Side-chain swaps in a minibinder against Acinetobacter puyangensis MutT

The target was the 8-oxo-dGTP pyrophosphatase MutT from Acinetobacter puyangensis.

Target sequence: MIRHKVCPIVLKKNQARLDILLFQHPNAGIQLVKGTPDPDEDLIQAAARELWEESGLKVNPDSLHYLGEKIFSIVNQQWHFYYCESNENRMQWSWQTIDDHGHTFDFFWSDLHNIHQKMKDWKMHPVFSDVLLYIQKHFKQGHK

Starting binder sequence: RRRRRSRRERRRREKRREERVMDELQELHRLIHSPDSNVTPAEREAYERRYEELYKANAELLDKMLGHSS

In silico complex, binder last:
């Protein structure tokens, strides 16, 4: 049975640059916020909830826009992507998750249009590499 | 005593294997997808086959790493 994930993409525009929010996981490399919807949970609500739980960012679910979905056959998962534009002024921050082990995630912004060069320097699970390329294509082809 | 050393050695080997697997997958991904990559179509197909083979051979480890962020 295919597993479903939500991925709340956080973007920030700085003049000509479009940044995407990423974090350093202490053991698993660079990632985006993602999570499993609870049973019967609306996907937009799940995206907002996961963003708060893993990053400390509170966003209005009405500000989340559907980007699309992608099946990652190699892990038997279907990811549902939502995005929002953030007013966050911090250039980086740390957030301690509330799970049993209390992982600290270190958040930072990266230039989405230069993501291929940035990925050379990161430890990153291949699913997240594919996710970044998927996201980049959606905004690269946008003429806005 | 002996059990502790074996566990520590096992963890170190697992960490080194994880790092090697991740490094190779990341290089393969770059060769396949980066616009700076000057690979031929035949080379790309070979890298894609190796990428899939390497992932499947290490699927338990890689799926665990993906699940860390729940």
């Amino acid at each position: 049975m295919i597993r479903h994930k939500v991925c709340p993409i956080v973007l920030k525009k700085n003049q000509a640059r479009l940044d995407i929010l990423l974090f350093q996981h202490p053991n698993a490399g660079i990632q985006l916020v993602k999570g499993t919807p609870d049973p019967d949970e609306d996907l937009i609500q799940a995206a907002a909830r996961e963003l708060w739980e893993e990053s400390g960012l509170k966003v209005n679910p009405d500000s989340l826009h559907y980007l699309g979905e992608k099946i990652f056959s190699i892990v038997n998962q279907q990811w549902h992507f939502y995005y929002c534009e953030s007013n966050e002024n911090r250039m980086q921050w740390s957030w301690q998750t509330i799970d049993d082990h209390g992982h600290t995630f270190d958040f930072f912004w990266s230039d989405l249009h230069n993501i291929h060069q940035k990925m050379k320097d990161w430890k990153m699970h291949p699913v997240f590499s594919d996710v970044l390329l998927y996201i980049q294509k959606h905004f690269k082809q946008g003429h806005k | 005593r002996r059990r502790r050393r074996s566990r520590r050695e096992r963890r170190r080997r697992e960490k080194r294997r994880e790092e090697r697997v991740m490094d190779e997958l990341q290089e393969l991904h770059r060769l396949i997808h980066s616009p700076d990559s000057n690979v031929t179509p035949a080379e790309r197909e070979a890298y894609e086959r190796r990428y899939e083979e390497l992932y499947k051979a290490n699927a338990e480890l890689l799926d665990k790493m993906l699940g860390h962020s729940s």

All structures, and every judgment of whether a swap strengthened, weakened or maintained binding, were computed rather than measured.

The first design carried Leu66Ser, in the binder's second helix. Leu66 had packed against target residues Lys34, Val75, His125, Val127 and Phe128, with a backbone hydrogen bond to Lys34. Benchmarked against the starting binder, the variant ranked far lower for predicted binding. Serine kept the backbone bond and added another hydrogen bond to Lys34, but packed only on His125, and the binder shifted on the target. A small polar side chain probably could not fill this largely hydrophobic pocket.

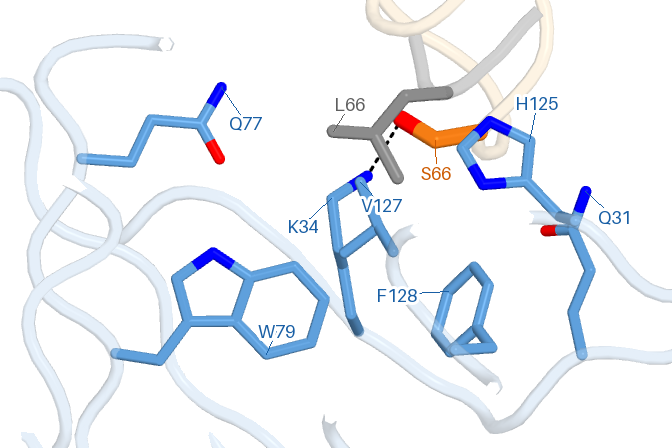
Leu66Ser, with the old side chain in gray, the new one in orange and target residues, including Lys34, His125, Val127 and Phe128, in blue. These views use one predicted model apiece and draw its polar contacts as dashes; the text goes by what most predictions agree on, which may be fewer bonds.

Leu62Thr lay one turn earlier, where leucine packed on the target's His125 and hydrogen-bonded to it through the backbone. The swap was predicted to leave the binder less able to bind. Threonine retained the bond but lost the packing, and binder Leu66 lost its contact with target Lys34. The shorter side chain seemed unable to cover the histidine ring.

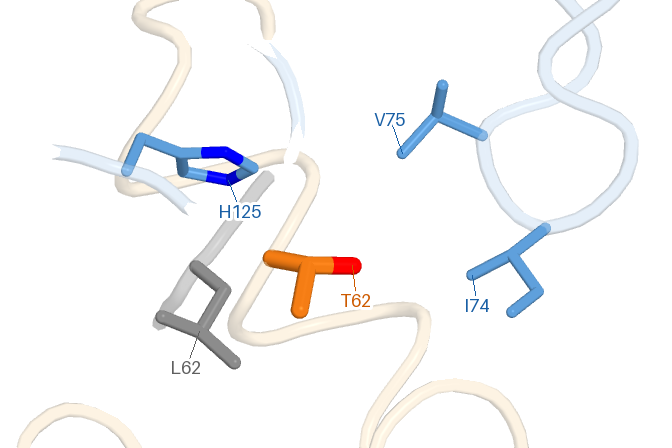
Leu62Thr beside target residues Ile74, Val75 and His125.

Asn38Gly altered a binder loop residue that had no steady contact with the target. The variant was expected to associate less readily than the current lead, still the starting binder. Glycine made no contact either, but the salt bridge from nearby binder Asp36 to target Lys120 disappeared. Added loop flexibility may have been responsible, although the contacts did not establish a cause.

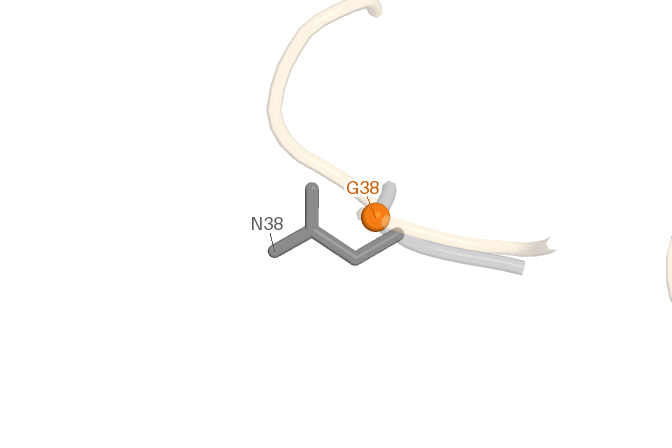
Asn38Gly, with no target residue near enough to be drawn.

Lys15Arg, in the first helix, replaced a lysine that only grazed the target's Asn27. The modelled interface bound about as well as before, and the swap was not retained. Arginine formed no lasting contact, consistent with a peripheral position where one positive side chain served as well as another.

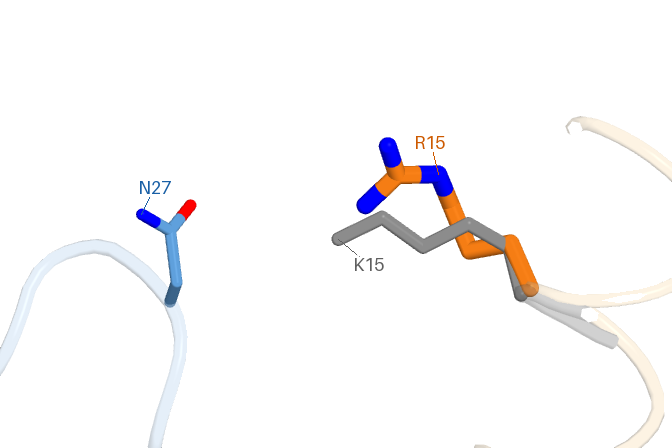
Lys15Arg near target Asn27.

Ser70Thr changed the binder's last residue, which lightly brushed target Lys5, Lys34 and Glu54. Introducing it produced essentially no shift in predicted binding, and the lead stood. Threonine brushed the same residues, so its extra methyl group apparently found nothing to pack against.

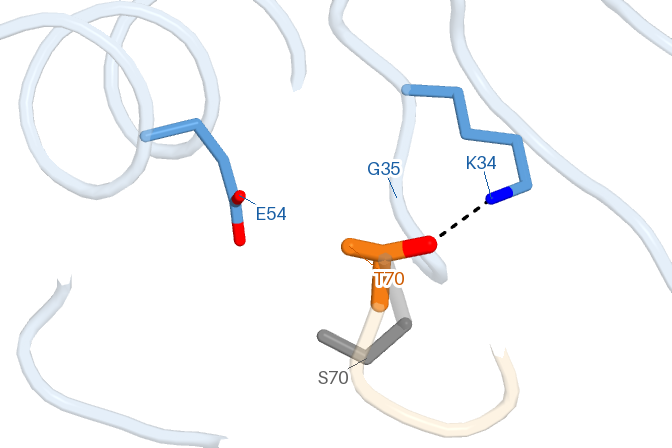
Ser70Thr with target residues Lys34, Gly35 and Glu54.

Met22Leu replaced a first-helix methionine that rested on target Met124 and His125. Set against the current lead, the variant ranked about equally for computed binding and was not adopted. Leucine packed on target Lys123 instead, suggesting that this loop offered alternative places for a side chain to rest. The bridge between binder Asp36 and target Lys120 was lost here too, so its loss alone was unlikely to explain the Asn38Gly result.

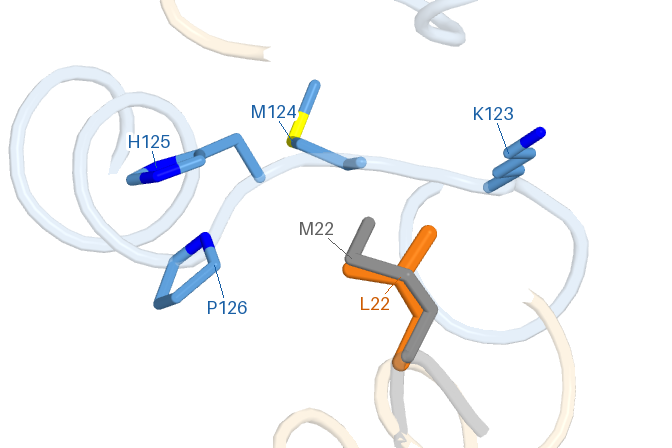
Met22Leu against the target loop from Lys123 to Pro126.

Leu62Pro returned to the leucine that met target His125 with both side chain and backbone. This swap was predicted to leave the binder far less able to bind. No reliable bound arrangement emerged, so new contacts could not be assigned. Proline lacks an amide hydrogen and tends to kink helices, and it may have distorted the segment bearing both Leu62 and Leu66.

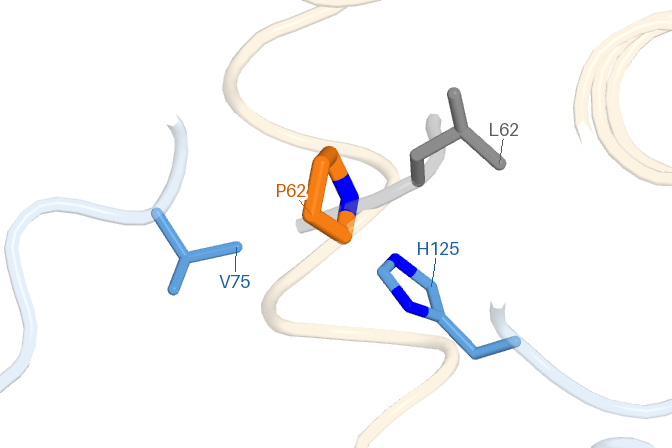
Leu62Pro with target residues Val75 and His125.

Leu66Asn again replaced the leucine seated among target Lys34, Val75, His125, Val127 and Phe128. In the model, the variant associated much less readily than the current lead. Asparagine hydrogen-bonded to target Gln77 but, like serine, packed only on His125. Because asparagine is close to leucine in size, the pocket appeared to need nonpolar character as well as bulk, and a new hydrogen bond compensated in neither design.

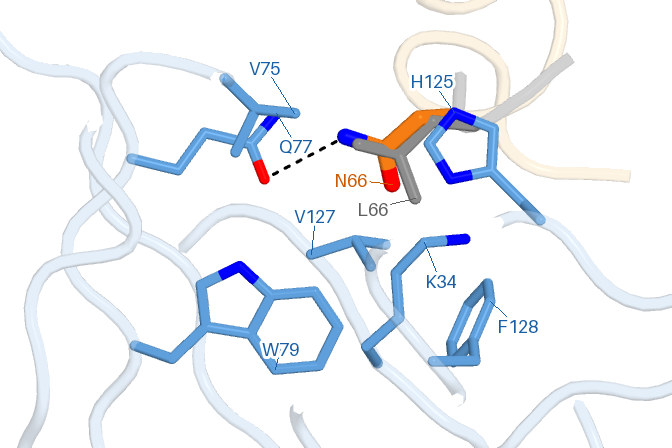
Leu66Asn among target residues Lys34, Val75, Gln77, Trp79, His125, Val127 and Phe128.

Gln26Ser shortened a first-helix side chain that hydrogen-bonded to the backbone of target Trp122 and Met124 and packed on Lys123. The resulting interface was computed to bind worse. Serine made only a glancing contact with Met124 and was presumably too short to reach the backbone groups that glutamine had engaged in this lead. Binder Lys56 gained packing on target Ile74, which did not offset the change.

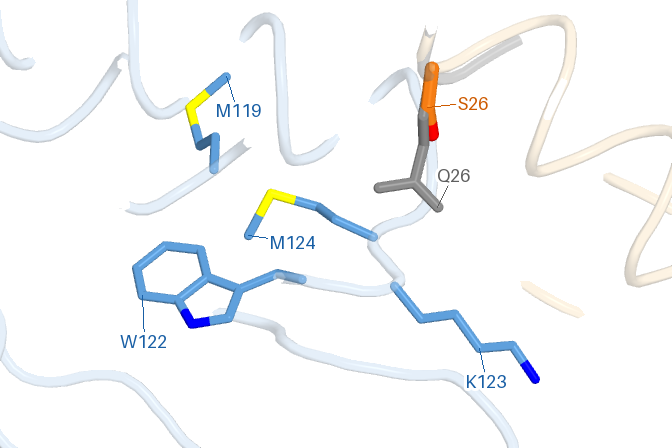
Gln26Ser facing target residues Trp122, Lys123 and Met124.

Asp63Ser, in the second helix, replaced an aspartate that scarcely reached target Val75. Introducing it brought a predicted improvement in binding, and this design became the current lead. Serine packed on Val75 and hydrogen-bonded to target Arg3. Elsewhere, binder Lys56 gained contact with target Ile74, while binder Tyr51 lost contact with target Pro126. A small neutral residue was probably easier to place against valine than a carboxylate, which is costly to strip of water.

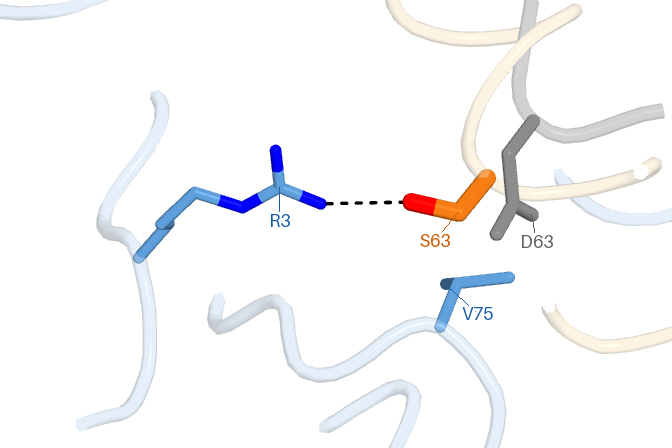
Asp63Ser with target residues Arg3 and Val75.

Tyr55Met was made on the Ser63 lead, in which this second-helix tyrosine packed on target Ile74 and Pro126. Compared with that lead, the variant ranked higher for predicted binding and replaced it, carrying both swaps forward. Methionine touched the same two residues, and binder Gln26 lost its hydrogen bond to the backbone of target Met124. The contacts did not explain the gain, though a flexible nonpolar chain may have fitted this hydrophobic surface better than a rigid ring bearing a hydroxyl.

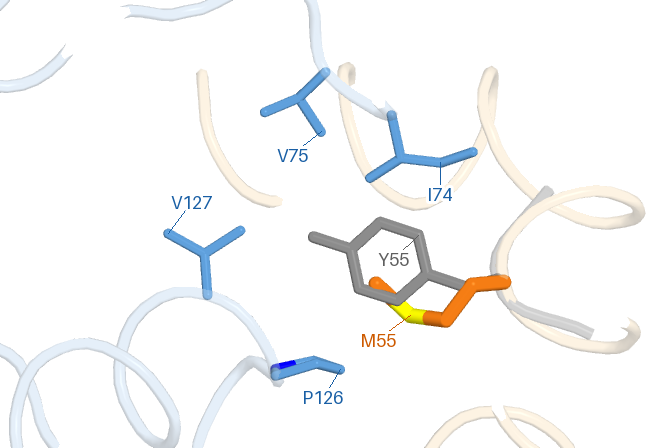
Tyr55Met with target residues Ile74, Val75, Pro126 and Val127.

Gln26Ala removed a glutamine that, in the current lead, hydrogen-bonded only to the backbone of target Trp122. The swap was predicted to leave the binder about as able to bind, and it was not kept. Alanine had no steady target contact, so side-chain length could not be a general requirement here. The contrast with Gln26Ser might reflect glutamine's reduced role in this lead, or alanine's greater preference for helices; the different backgrounds left the question open.

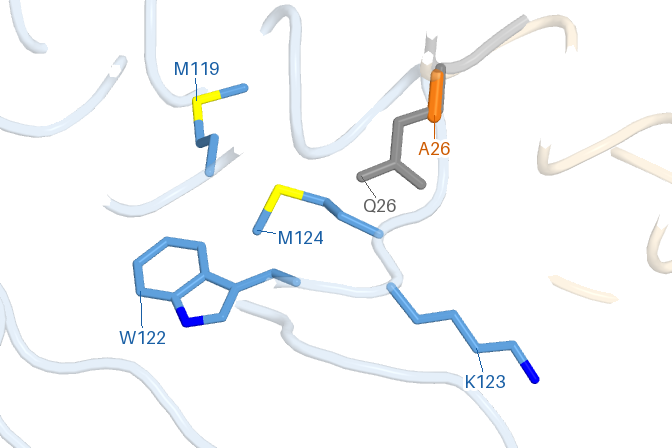
Gln26Ala facing target residues Trp122, Lys123 and Met124.

Lys56Arg exchanged a second-helix lysine that lay against target Ile74. The variant was expected to associate about as readily as the current lead, which remained in place. Arginine also packed on Ile74, probably because both side chains offer a hydrocarbon stem ahead of the charged tip.

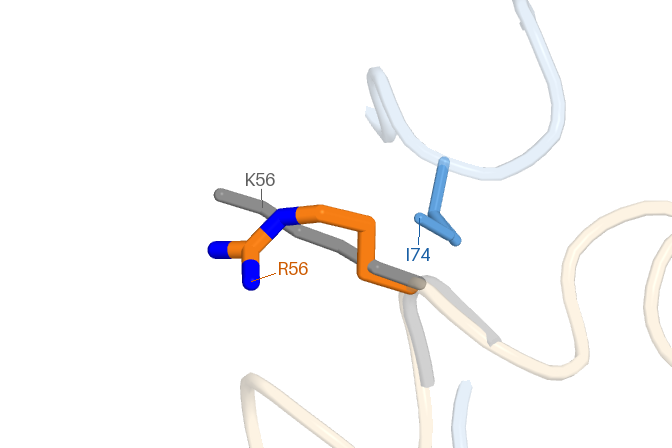
Lys56Arg beside target Ile74.

Arg30Trp replaced a first-helix arginine that by then made only faint contact with target Lys120. The modelled interface bound far worse. The binder adopted a different pose, with tryptophan packed on target His125 and Pro126, residues previously covered by binder Met22, Leu25, Met55 and Leu62. The bulky ring may have fitted poorly in the original arrangement or favored a competing one.

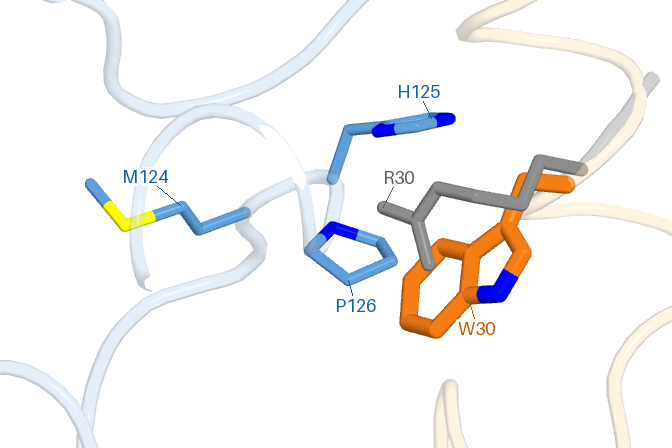
Arg30Trp with target residues Met124, His125 and Pro126, the old binder overlaid on the new pose.

Met22Arg revisited the methionine, which in the current lead packed on target His125 and Pro126. Introducing arginine gave no appreciable shift in computed binding, and methionine was retained. Arginine packed on target Lys123 and Met124, bringing its positive charge close to that of the lysine. Binder Asp23 gained a salt bridge to Lys123, while binder Gln26 packed on that lysine and regained its bond to the Met124 backbone. These gains may have balanced the repulsion, and, as with leucine, the position proved tolerant.

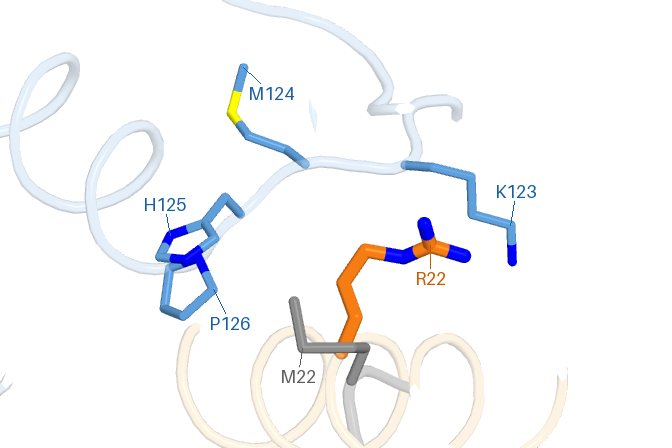
Met22Arg against the target loop from Lys123 to Pro126.

Gly67Asp added a side chain late in the second helix, where glycine had no steady target contact. Benchmarked against the current lead, the variant ranked about equally for predicted binding and was not carried forward. Aspartate formed a salt bridge with target Arg3 and a hydrogen bond with Gln77. These interactions may have repaid little more than the cost of displacing water.

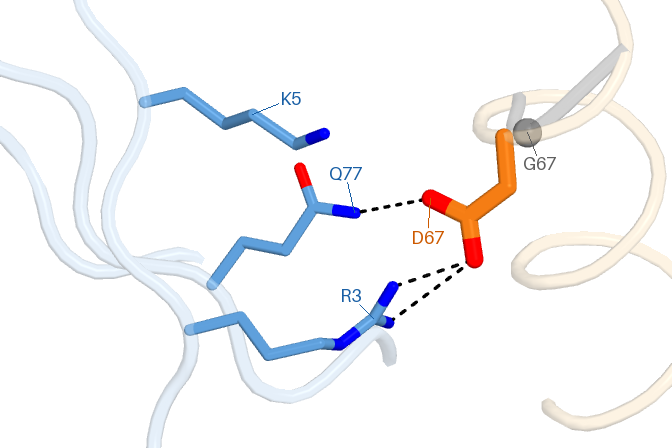
Gly67Asp with target residues Arg3, Lys5 and Gln77.

The best design overall combined Asp63Ser and Tyr55Met. It was predicted to bind better than the starting binder, with a confidently modelled interface.

Final binder sequence: RRRRRSRRERRRREKRREERVMDELQELHRLIHSPDSNVTPAEREAYERRYEELMKANAELLSKMLGHSS

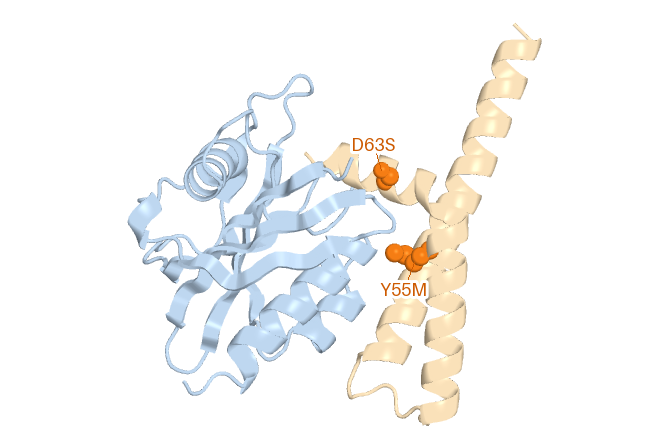
The whole final complex, with the target in pale blue, the binder in pale orange and the side chains changed from the start as orange spheres.

The predictions favored nonpolar packing around the target's Ile74, Val75 and His125 to Phe128. Binder position 66 called for a bulky hydrophobic residue such as leucine, which in the final model also reached target Trp79, and position 62 for leucine against target His125 and Pro126. Methionine was preferred to tyrosine at 55. Small, neutral serine was preferred to aspartate at 63, where the final model showed packing on target Val75 but not the hydrogen bond to Arg3. Binder Leu25, His29, His33, Pro35, Asp36, Ala59 and Ser69 also contacted the target but were not varied.

Binder positions 15, 22, 56, 67 and 70 tolerated the swaps tried, as did 26 with alanine in the later lead, and added polar contacts did not reliably improve predicted binding. The predictions argued most strongly against polar residues at 66, proline at 62 and tryptophan at 30, and also against threonine at 62, glycine at 38 and, in the starting binder, serine at 26.